The target is a scytalone dehydratase-like domain-containing protein from Aureobasidium, possibly a single domain of it. Its binding site combines strands, helices and loops, and the binder is a helical minibinder of 66 residues.

Target sequence: MSSISQYESELRQLSWLWAYCYDTKDWEKLHTICSSEFKMFYGELDPHLGDKTVPVEDFIAEMSAKTALGDARLKTQHFLGAVMFEQGEEEGTATGTWQVQGLHRRFKDDGEVVRWNAYNYVQHFYRKDGQGQWKLDGLKPSRPLFMDGKPGDVIGDF

Starting binder: MKKKKMTINDLFDKFSDYDSIFDFVDKYAENPEVLKEVFKDSDFTLEEAEKEVHKFLLKIFLVGFN

In silico complex, binder last:
């Protein structure tokens, strides 16, 4: 309990940087703040996807694809709300359960702007590396409370 | 045997009859045969169809729900 309060500001900074890197498409910085083996706990969304650990480069390649966040015409803002931090089961680990609003806008070549927004909770996992530096170690998103717009308007082979 | 690569837009069209992506996900989890019906007129094997659907769902989840 007292130990987690000693590093909460570092964990908050990591999650802020995660959102900022997504929104500014700074994939190099995202790589530097993440563990090399990145945990994707996506089984709550879809049991067939399940939970897995991947090289962080693979996670970033998926996120940075032109059909995902890598298209400059897709602009986003990931708002981080309140958080609940908890000490992890292993030494040097922790979690933070964040309120997240993902706002997505696609600016089409013809001037039309289309949107898709999702409102969920995302559990962020944190781990100290061998140098004692906290890193973002994984993500566990929940299914959205609700959404606005259509995902197919902003994700696609445009 | 020639295989046409399915686009993300093609996949959204194939799921347009479901109330939501989670409605599809839940029905597919209950009954694996759902995927056979969705892909019945394609050149994809069931294994190939599962691969394409999993890639598609992961992309939506990464972009939208993080």
């Amino acid at each position: 309990m007292s130990s987690i309060s000693q590093y909460e500001s570092e964990l908050r900074q990591l999650s802020w940087l995660w959102a900022y890197c997504y929104d500014t498409k700074d994939w190099e910085k995202l790589h530097t703040i993440c563990s090399s083996e990145f945990k994707m706990f996506y089984g709550e969304l879809d049991p067939h996807l399940g939970d897995k650990t991947v090289p962080v480069e693979d996670f970033i390649a998926e996120m940075s694809a032109k059909t995902a966040l890598g298209d400059a015409r897709l602009k986003t803002q990931h708002f981080l709300g309140a958080v609940m931090f908890e000490q992890g089961e292993e030494e040097g680990t922790a979690t933070g359960t964040w309120q997240v609003q993902g706002l997505h806008r696609r600016f089409k070549d013809d001037g039309e702007v289309v949107r898709w927004n999702a409102y969920n909770y995302v559990q962020h996992f944190y781990r100290k590396d061998g140098q004692g530096q906290w890193k973002l170690d994984g993500l566990k998103p929940s299914r959205p409370l609700f959404m606005d717009g259509k995902p197919g308007d902003v994700i696609g082979d445009f | 045997m020639k295989k046409k690569k399915m686009t993300i837009n093609d996949l959204f069209d194939k799921f347009s009859d479901y109330d939501s992506i989670f409605d599809f996900v839940d029905k597919y989890a209950e009954n694996p045969e759902v995927l056979k019906e969705v892909f019945k007129d394609s050149d994809f094997t069931l294994e190939e169809a599962e691969k394409e659907v999993h890639k598609f769902l992961l992309k939506i989840f990464l972009v939208g729900f993080n």

At the start, the binder's fourth helix lies among the target's Tyr42, Leu45, Met63 and Trp116, and its last residue reaches Trp18 and His78. Its second helix meets Arg143 and Pro144, and its first meets Pro151 and Gly152. All structures here are computed, and each mutation's effect is inferred from a predicted interface, not measured.

The first variant, F22Y/F65L, has lower predicted affinity than the start. Binder Phe65 packs against the target's Leu45, Trp116, Ala118, Pro144 and Met147, whereas leucine lets go of Trp116, Ala118 and Met147. The binder's new Tyr22 also loses target Leu45, so either mutation could be responsible.

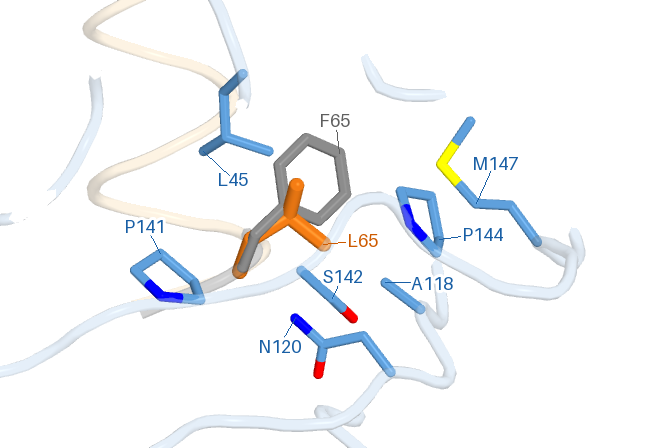
F65L near target Leu45, Pro144 and Met147, with the old side chain gray, the new one orange and target residues blue. Only one of the repeated predictions is pictured each time, with dashes for its possible hydrogen bonds; the text counts only contacts that most of the models share.

K59E/F65Q is also expected to reduce affinity. Binder Glu59 keeps the hydrogen bond to target Thr67 but leaves Ile155. Gln65 hydrogen-bonds to target Asn120 while giving up Trp116, Ala118 and Met147, probably a poor exchange in such nonpolar surroundings.

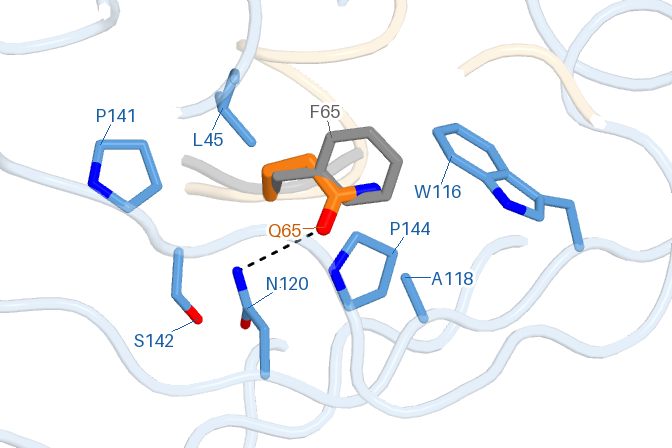
F65Q with target Leu45, Asn120, Pro141 and Pro144.

With F22D/F65I, predicted affinity falls sharply. The binder cannot be placed reliably, so there are no new contacts to read. Removing two aromatic rings that both rest on target Leu45 and Pro144 is a plausible cause.

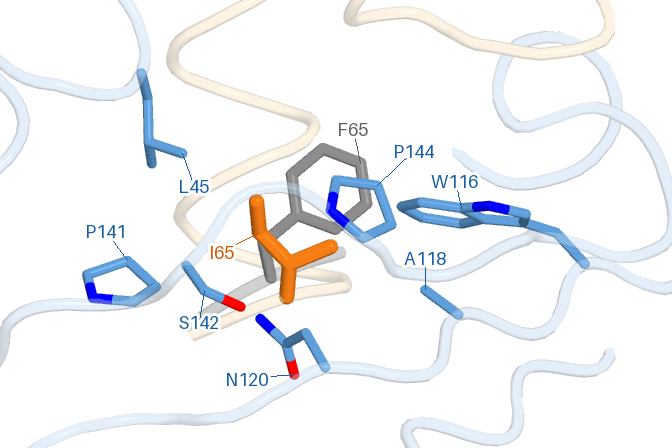
F65I with target Leu45, Trp116 and Pro144.

H54A/F61P/G64M/F65L underperforms in silico. The pose shifts: binder Met64 takes over target Trp116 and Pro144, while Leu65 moves toward Tyr42 and Met63. Ala54 leaves target His48, and Pro61 loses Leu45 and Asp46. Proline lacks a backbone amide hydrogen and may disturb the helix, though its effect is not isolated.

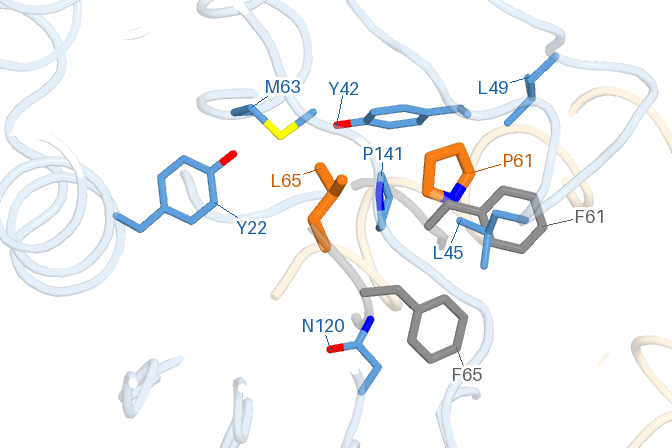
F65L and F61P among target Tyr42, Leu45, Leu49 and Met63.

H54F/L58A leaves predicted affinity about the same, so the starting design stays. Binder Phe54 packs on target His48 as histidine did, while Ala58 only grazes Leu49. That leucine contact may be dispensable, or offset by gains elsewhere.

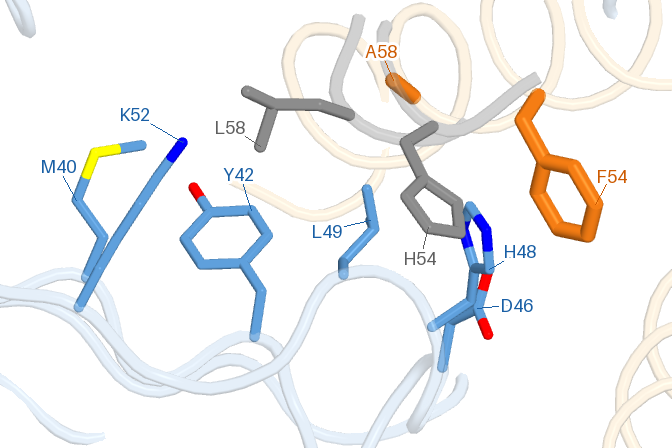
H54F and L58A near target Asp46, His48 and Leu49.

D26E/Y28L likewise makes little predicted difference. Binder Glu26 fails to keep the salt bridge to target Arg143, and Leu28 leaves His48. Neither contact seems essential here, although binder His54 gains a hydrogen bond to target Asp46 that may compensate.

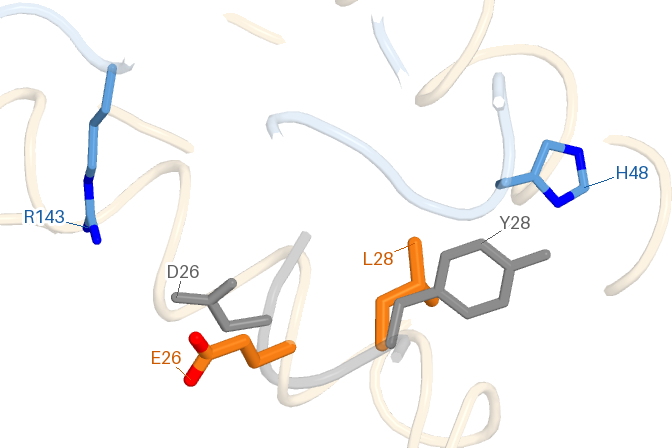
D26E and Y28L with target His48 and Arg143.

For N9E/D26H, predicted affinity decreases. Binder position 9 remains at the fringe, near target Asp157, and His26 loses the bridge to Arg143. Since Glu26 lost it without an overall cost, the bridge alone is an unlikely explanation. Removing negative charge near the arginine, or adding it near the aspartate, may matter.

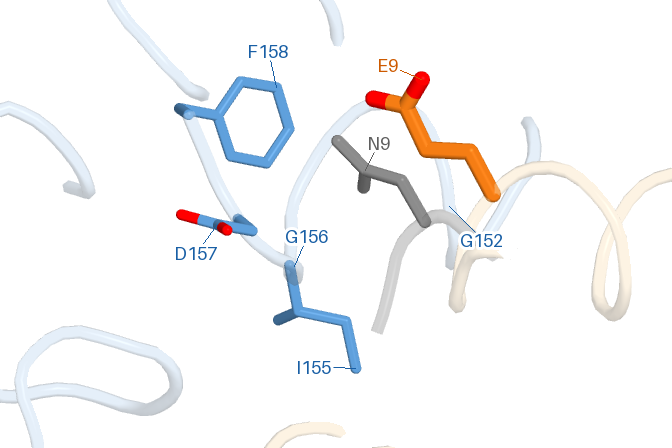
N9E near target Gly152, Gly156 and Asp157.

F22Y/V25I/L58D/V63I is expected to reduce affinity. Binder Tyr22 again loses target Leu45, Ile25 leaves Asp46, and Asp58 puts a charge beside nonpolar Leu49. Ile63 keeps valine's contacts and adds target Leu69, so the likelier causes lie among the other mutations.

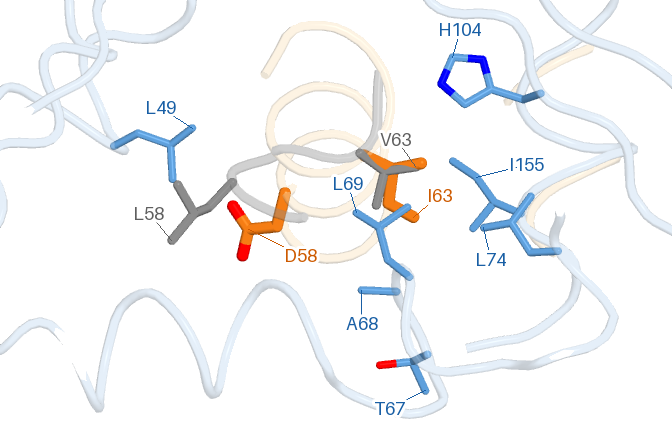
V63I and L58D with target Leu49, Ala68, Leu69 and Ile155.

Predicted affinity is essentially unchanged by I8H/Y28N. Binder position 8 trades target Gly156 for Phe158, and Asn28 hydrogen-bonds to His48 where tyrosine packed against it. Both sites appear to tolerate a polar residue.

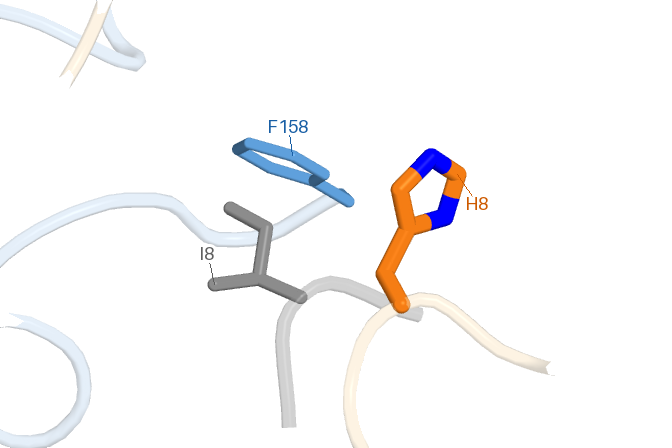
I8H beside target Phe158, with the old binder laid onto the new pose.

Y18Q/H54D outperforms the start in silico and becomes the best design so far. Binder Tyr18 had no stable contact, but glutamine hydrogen-bonds to the backbone of target Pro144 and Met147 and packs on Phe146 and Met147. Its flexible amide seems well suited to this exposed backbone. Binder Asp54 moves from target His48 to Leu49 and sits close to the like-charged Asp46, making it the less obvious source of the gain. Binder Lys59 also gains a salt bridge with target Glu62.

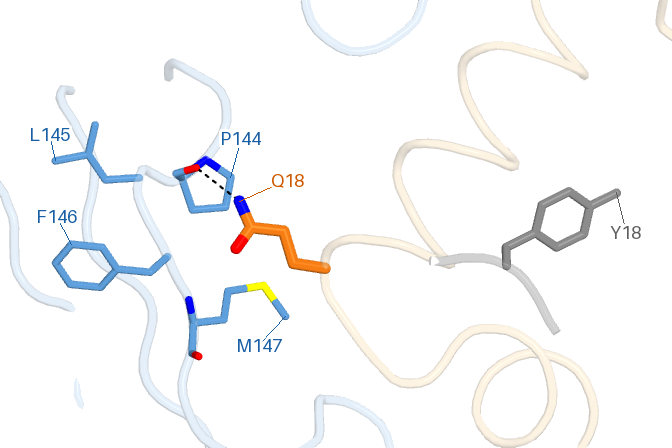
Y18Q with target Pro144, Phe146 and Met147, the old binder laid onto the new pose.

On this background, F12Y/S16P/D19E/E50M increases predicted affinity, and all four mutations are carried forward. Binder Pro16 packs on target Lys150, which serine only brushed, and Met50 reaches His48, where glutamate had no steady contact. Tyr12 keeps phenylalanine's partners, and Glu19 stays off the interface. Extra packing at the edges may explain the gain, even though Gln18 loses its bond to target Pro144.

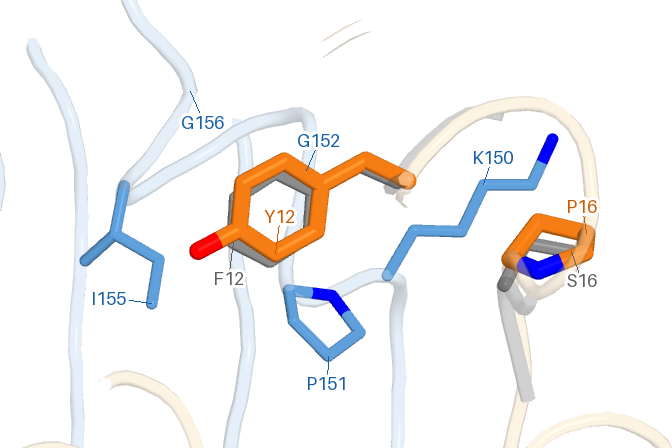
F12Y and S16P with target Lys150, Pro151, Gly152 and Ile155.

D17Y/F22N/F61M/L62V is expected to reduce affinity greatly. Binder Asn22 gains a hydrogen bond to the target's Pro144 backbone but loses packing on Pro144 and Met147. Met61 gives up target Asp46 and Leu49, the shorter Val62 loses Tyr42 and Phe59, and Tyr17 finds no partner. Thinning several hydrophobic contacts at once is the probable cost.

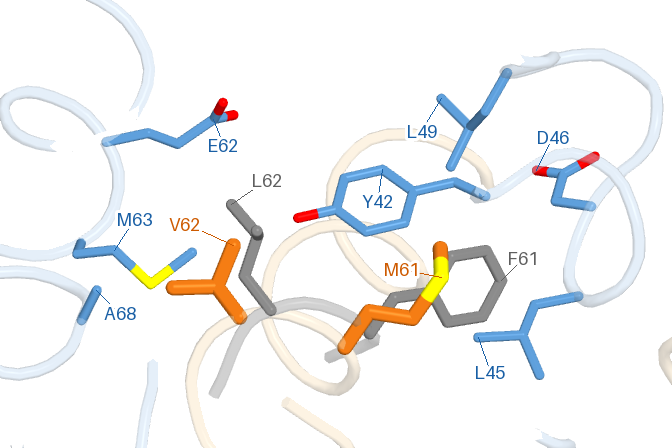
L62V and F61M among target Tyr42, Leu45, Leu49 and Met63.

Predicted affinity is lower for Q18L/F61L. Binder Leu18 still packs on target Met147, but its side chain cannot hydrogen-bond to the backbone. Leu61 reaches target Pro141 while losing Asp46 and Leu49. The loss of the amide, the ring or both could account for this.

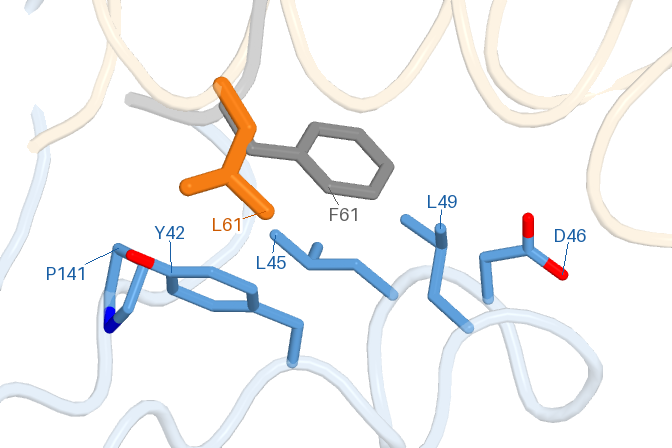
F61L with target Tyr42, Leu45, Leu49 and Pro141.

Y12F/L62M also underperforms in silico. Back to phenylalanine, binder position 12 loses target Gly156, while Met62 keeps all of leucine's partners and adds Met40. The contacts do not clearly explain the result, and touching more residues need not mean a better fit.

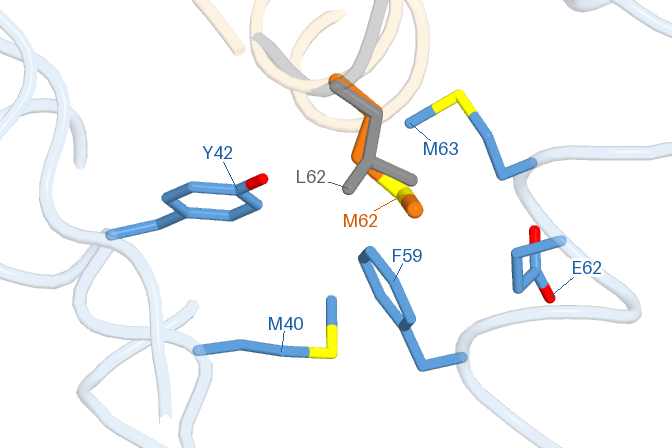
L62M with target Met40, Tyr42, Phe59 and Met63.

E52L/F65W is expected to enhance affinity and is now the best design so far. Binder Trp65 retains target Leu45, Pro141, Pro144, Met147 and the backbone bond to Asn120, and extends to Arg143. Binder position 52 makes no steady contact before or after. The larger ring is therefore the likelier cause, consistent with the decline in every variant carrying a smaller residue at 65.

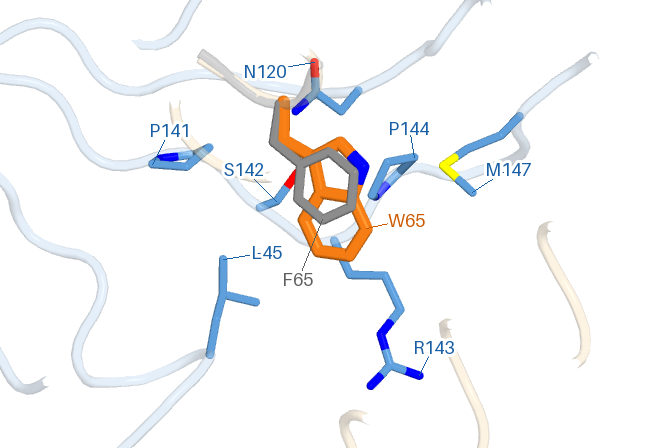
F65W with target Leu45, Pro141, Arg143, Pro144 and Met147.

With D26W/M50F, predicted affinity drops steeply. Binder Trp26 packs on target Arg143 and Pro144 in place of the salt bridge, and Phe50 stays on His48. The first helix also loses contacts with target Pro151 and Asp157. Lost charge or added bulk may be unsettling the wider interface.

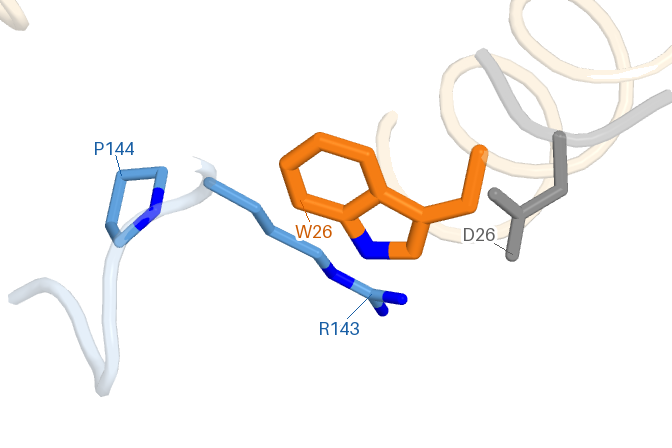
D26W beside target Arg143 and Pro144.

F22A/Y28F lowers predicted affinity. Binder Phe28 reproduces tyrosine's contacts with target Asp46 and His48, whereas Ala22 loses Pro144 and Met147 and hardly reaches Arg143. This points to the missing ring at 22.

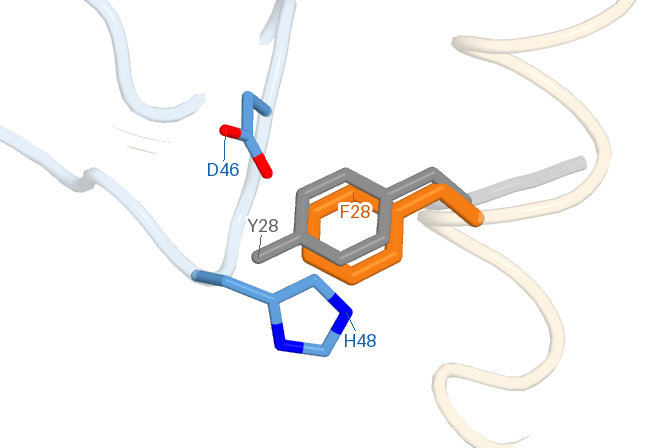
Y28F with target Asp46 and His48.

D26Q/K59W underperforms by a wide margin in silico, and the pose shifts. Neutral Gln26 on the binder loses target Arg143. Trp59 packs on target Thr67, Ala68 and Ile155 but forfeits the salt bridge to Glu62 and the hydrogen bond to Thr67. New packing apparently cannot replace these polar interactions.

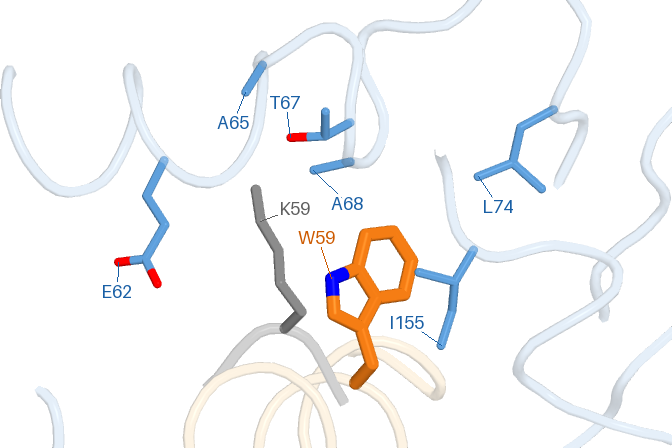
K59W near target Glu62, Thr67, Ala68 and Ile155.

Predicted affinity is much lower for F22Y/Y28E/L57H/L62E, which also shifts the pose. Binder Glu62 leaves the target's Tyr42, Phe59, Glu62 and Met63 for Trp116 and Pro144, perhaps because an acid suits neither the nonpolar pocket nor its glutamate. Binder Tyr22 keeps only target Arg143, and Glu28 loses Asp46 and His48. A new hydrogen bond from binder His57 to target Asp46 does not make up the difference.

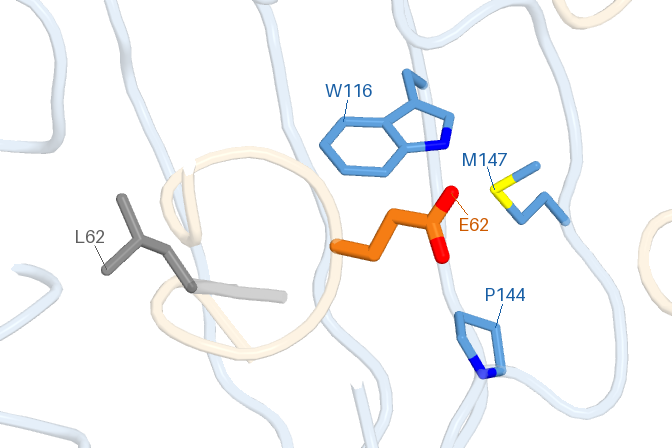
L62E with target Trp116, Pro144 and Met147, the old binder laid onto the new pose.

The best design overall carries F12Y/S16P/Y18Q/D19E/E50M/E52L/H54D/F65W. Its predicted affinity is far higher than that of the start, and its interface is modelled with confidence.

Final binder: MKKKKMTINDLYDKFPDQESIFDFVDKYAENPEVLKEVFKDSDFTLEEAMKLVDKFLLKIFLVGWN

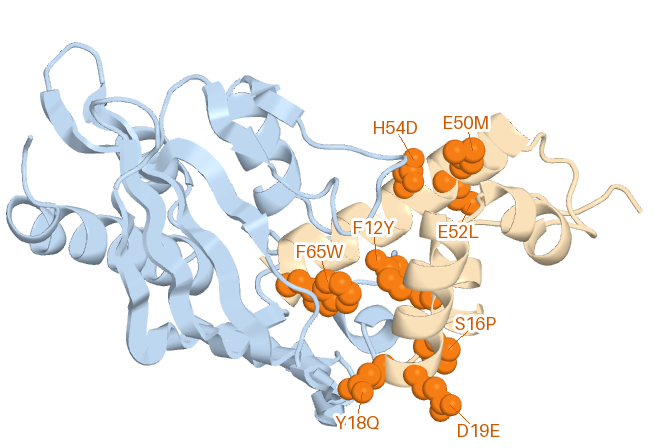
The final complex, with the target pale blue, the binder pale orange and side chains that differ from the start as orange spheres.

The predictions favor a hydrophobic core on the binder's fourth helix: a large aromatic, preferably tryptophan, at 65 against the target's Leu45, Pro144 and Met147, phenylalanine at 61 against Tyr42 and Leu45, and leucine at 62 against Phe59 and Met63. On the second helix they favor phenylalanine at 22, over target Arg143 and Pro144.

Around this core, the preferred binder residues are glutamine at 18 for the target's Met147 backbone, an acid at 26 near Arg143, and lysine at 59 for Glu62 and Thr67. Binder Tyr12, Pro16 and Met50 supply packing at the edges, while positions 8, 28 and 54 appear more forgiving. Since the mutations always come in groups, each preference is an inference. The predictions argue against shrinking the core aromatics, placing charge in the nonpolar pockets, introducing proline at 61, and trading the charged residues at 26 and 59 for bulk.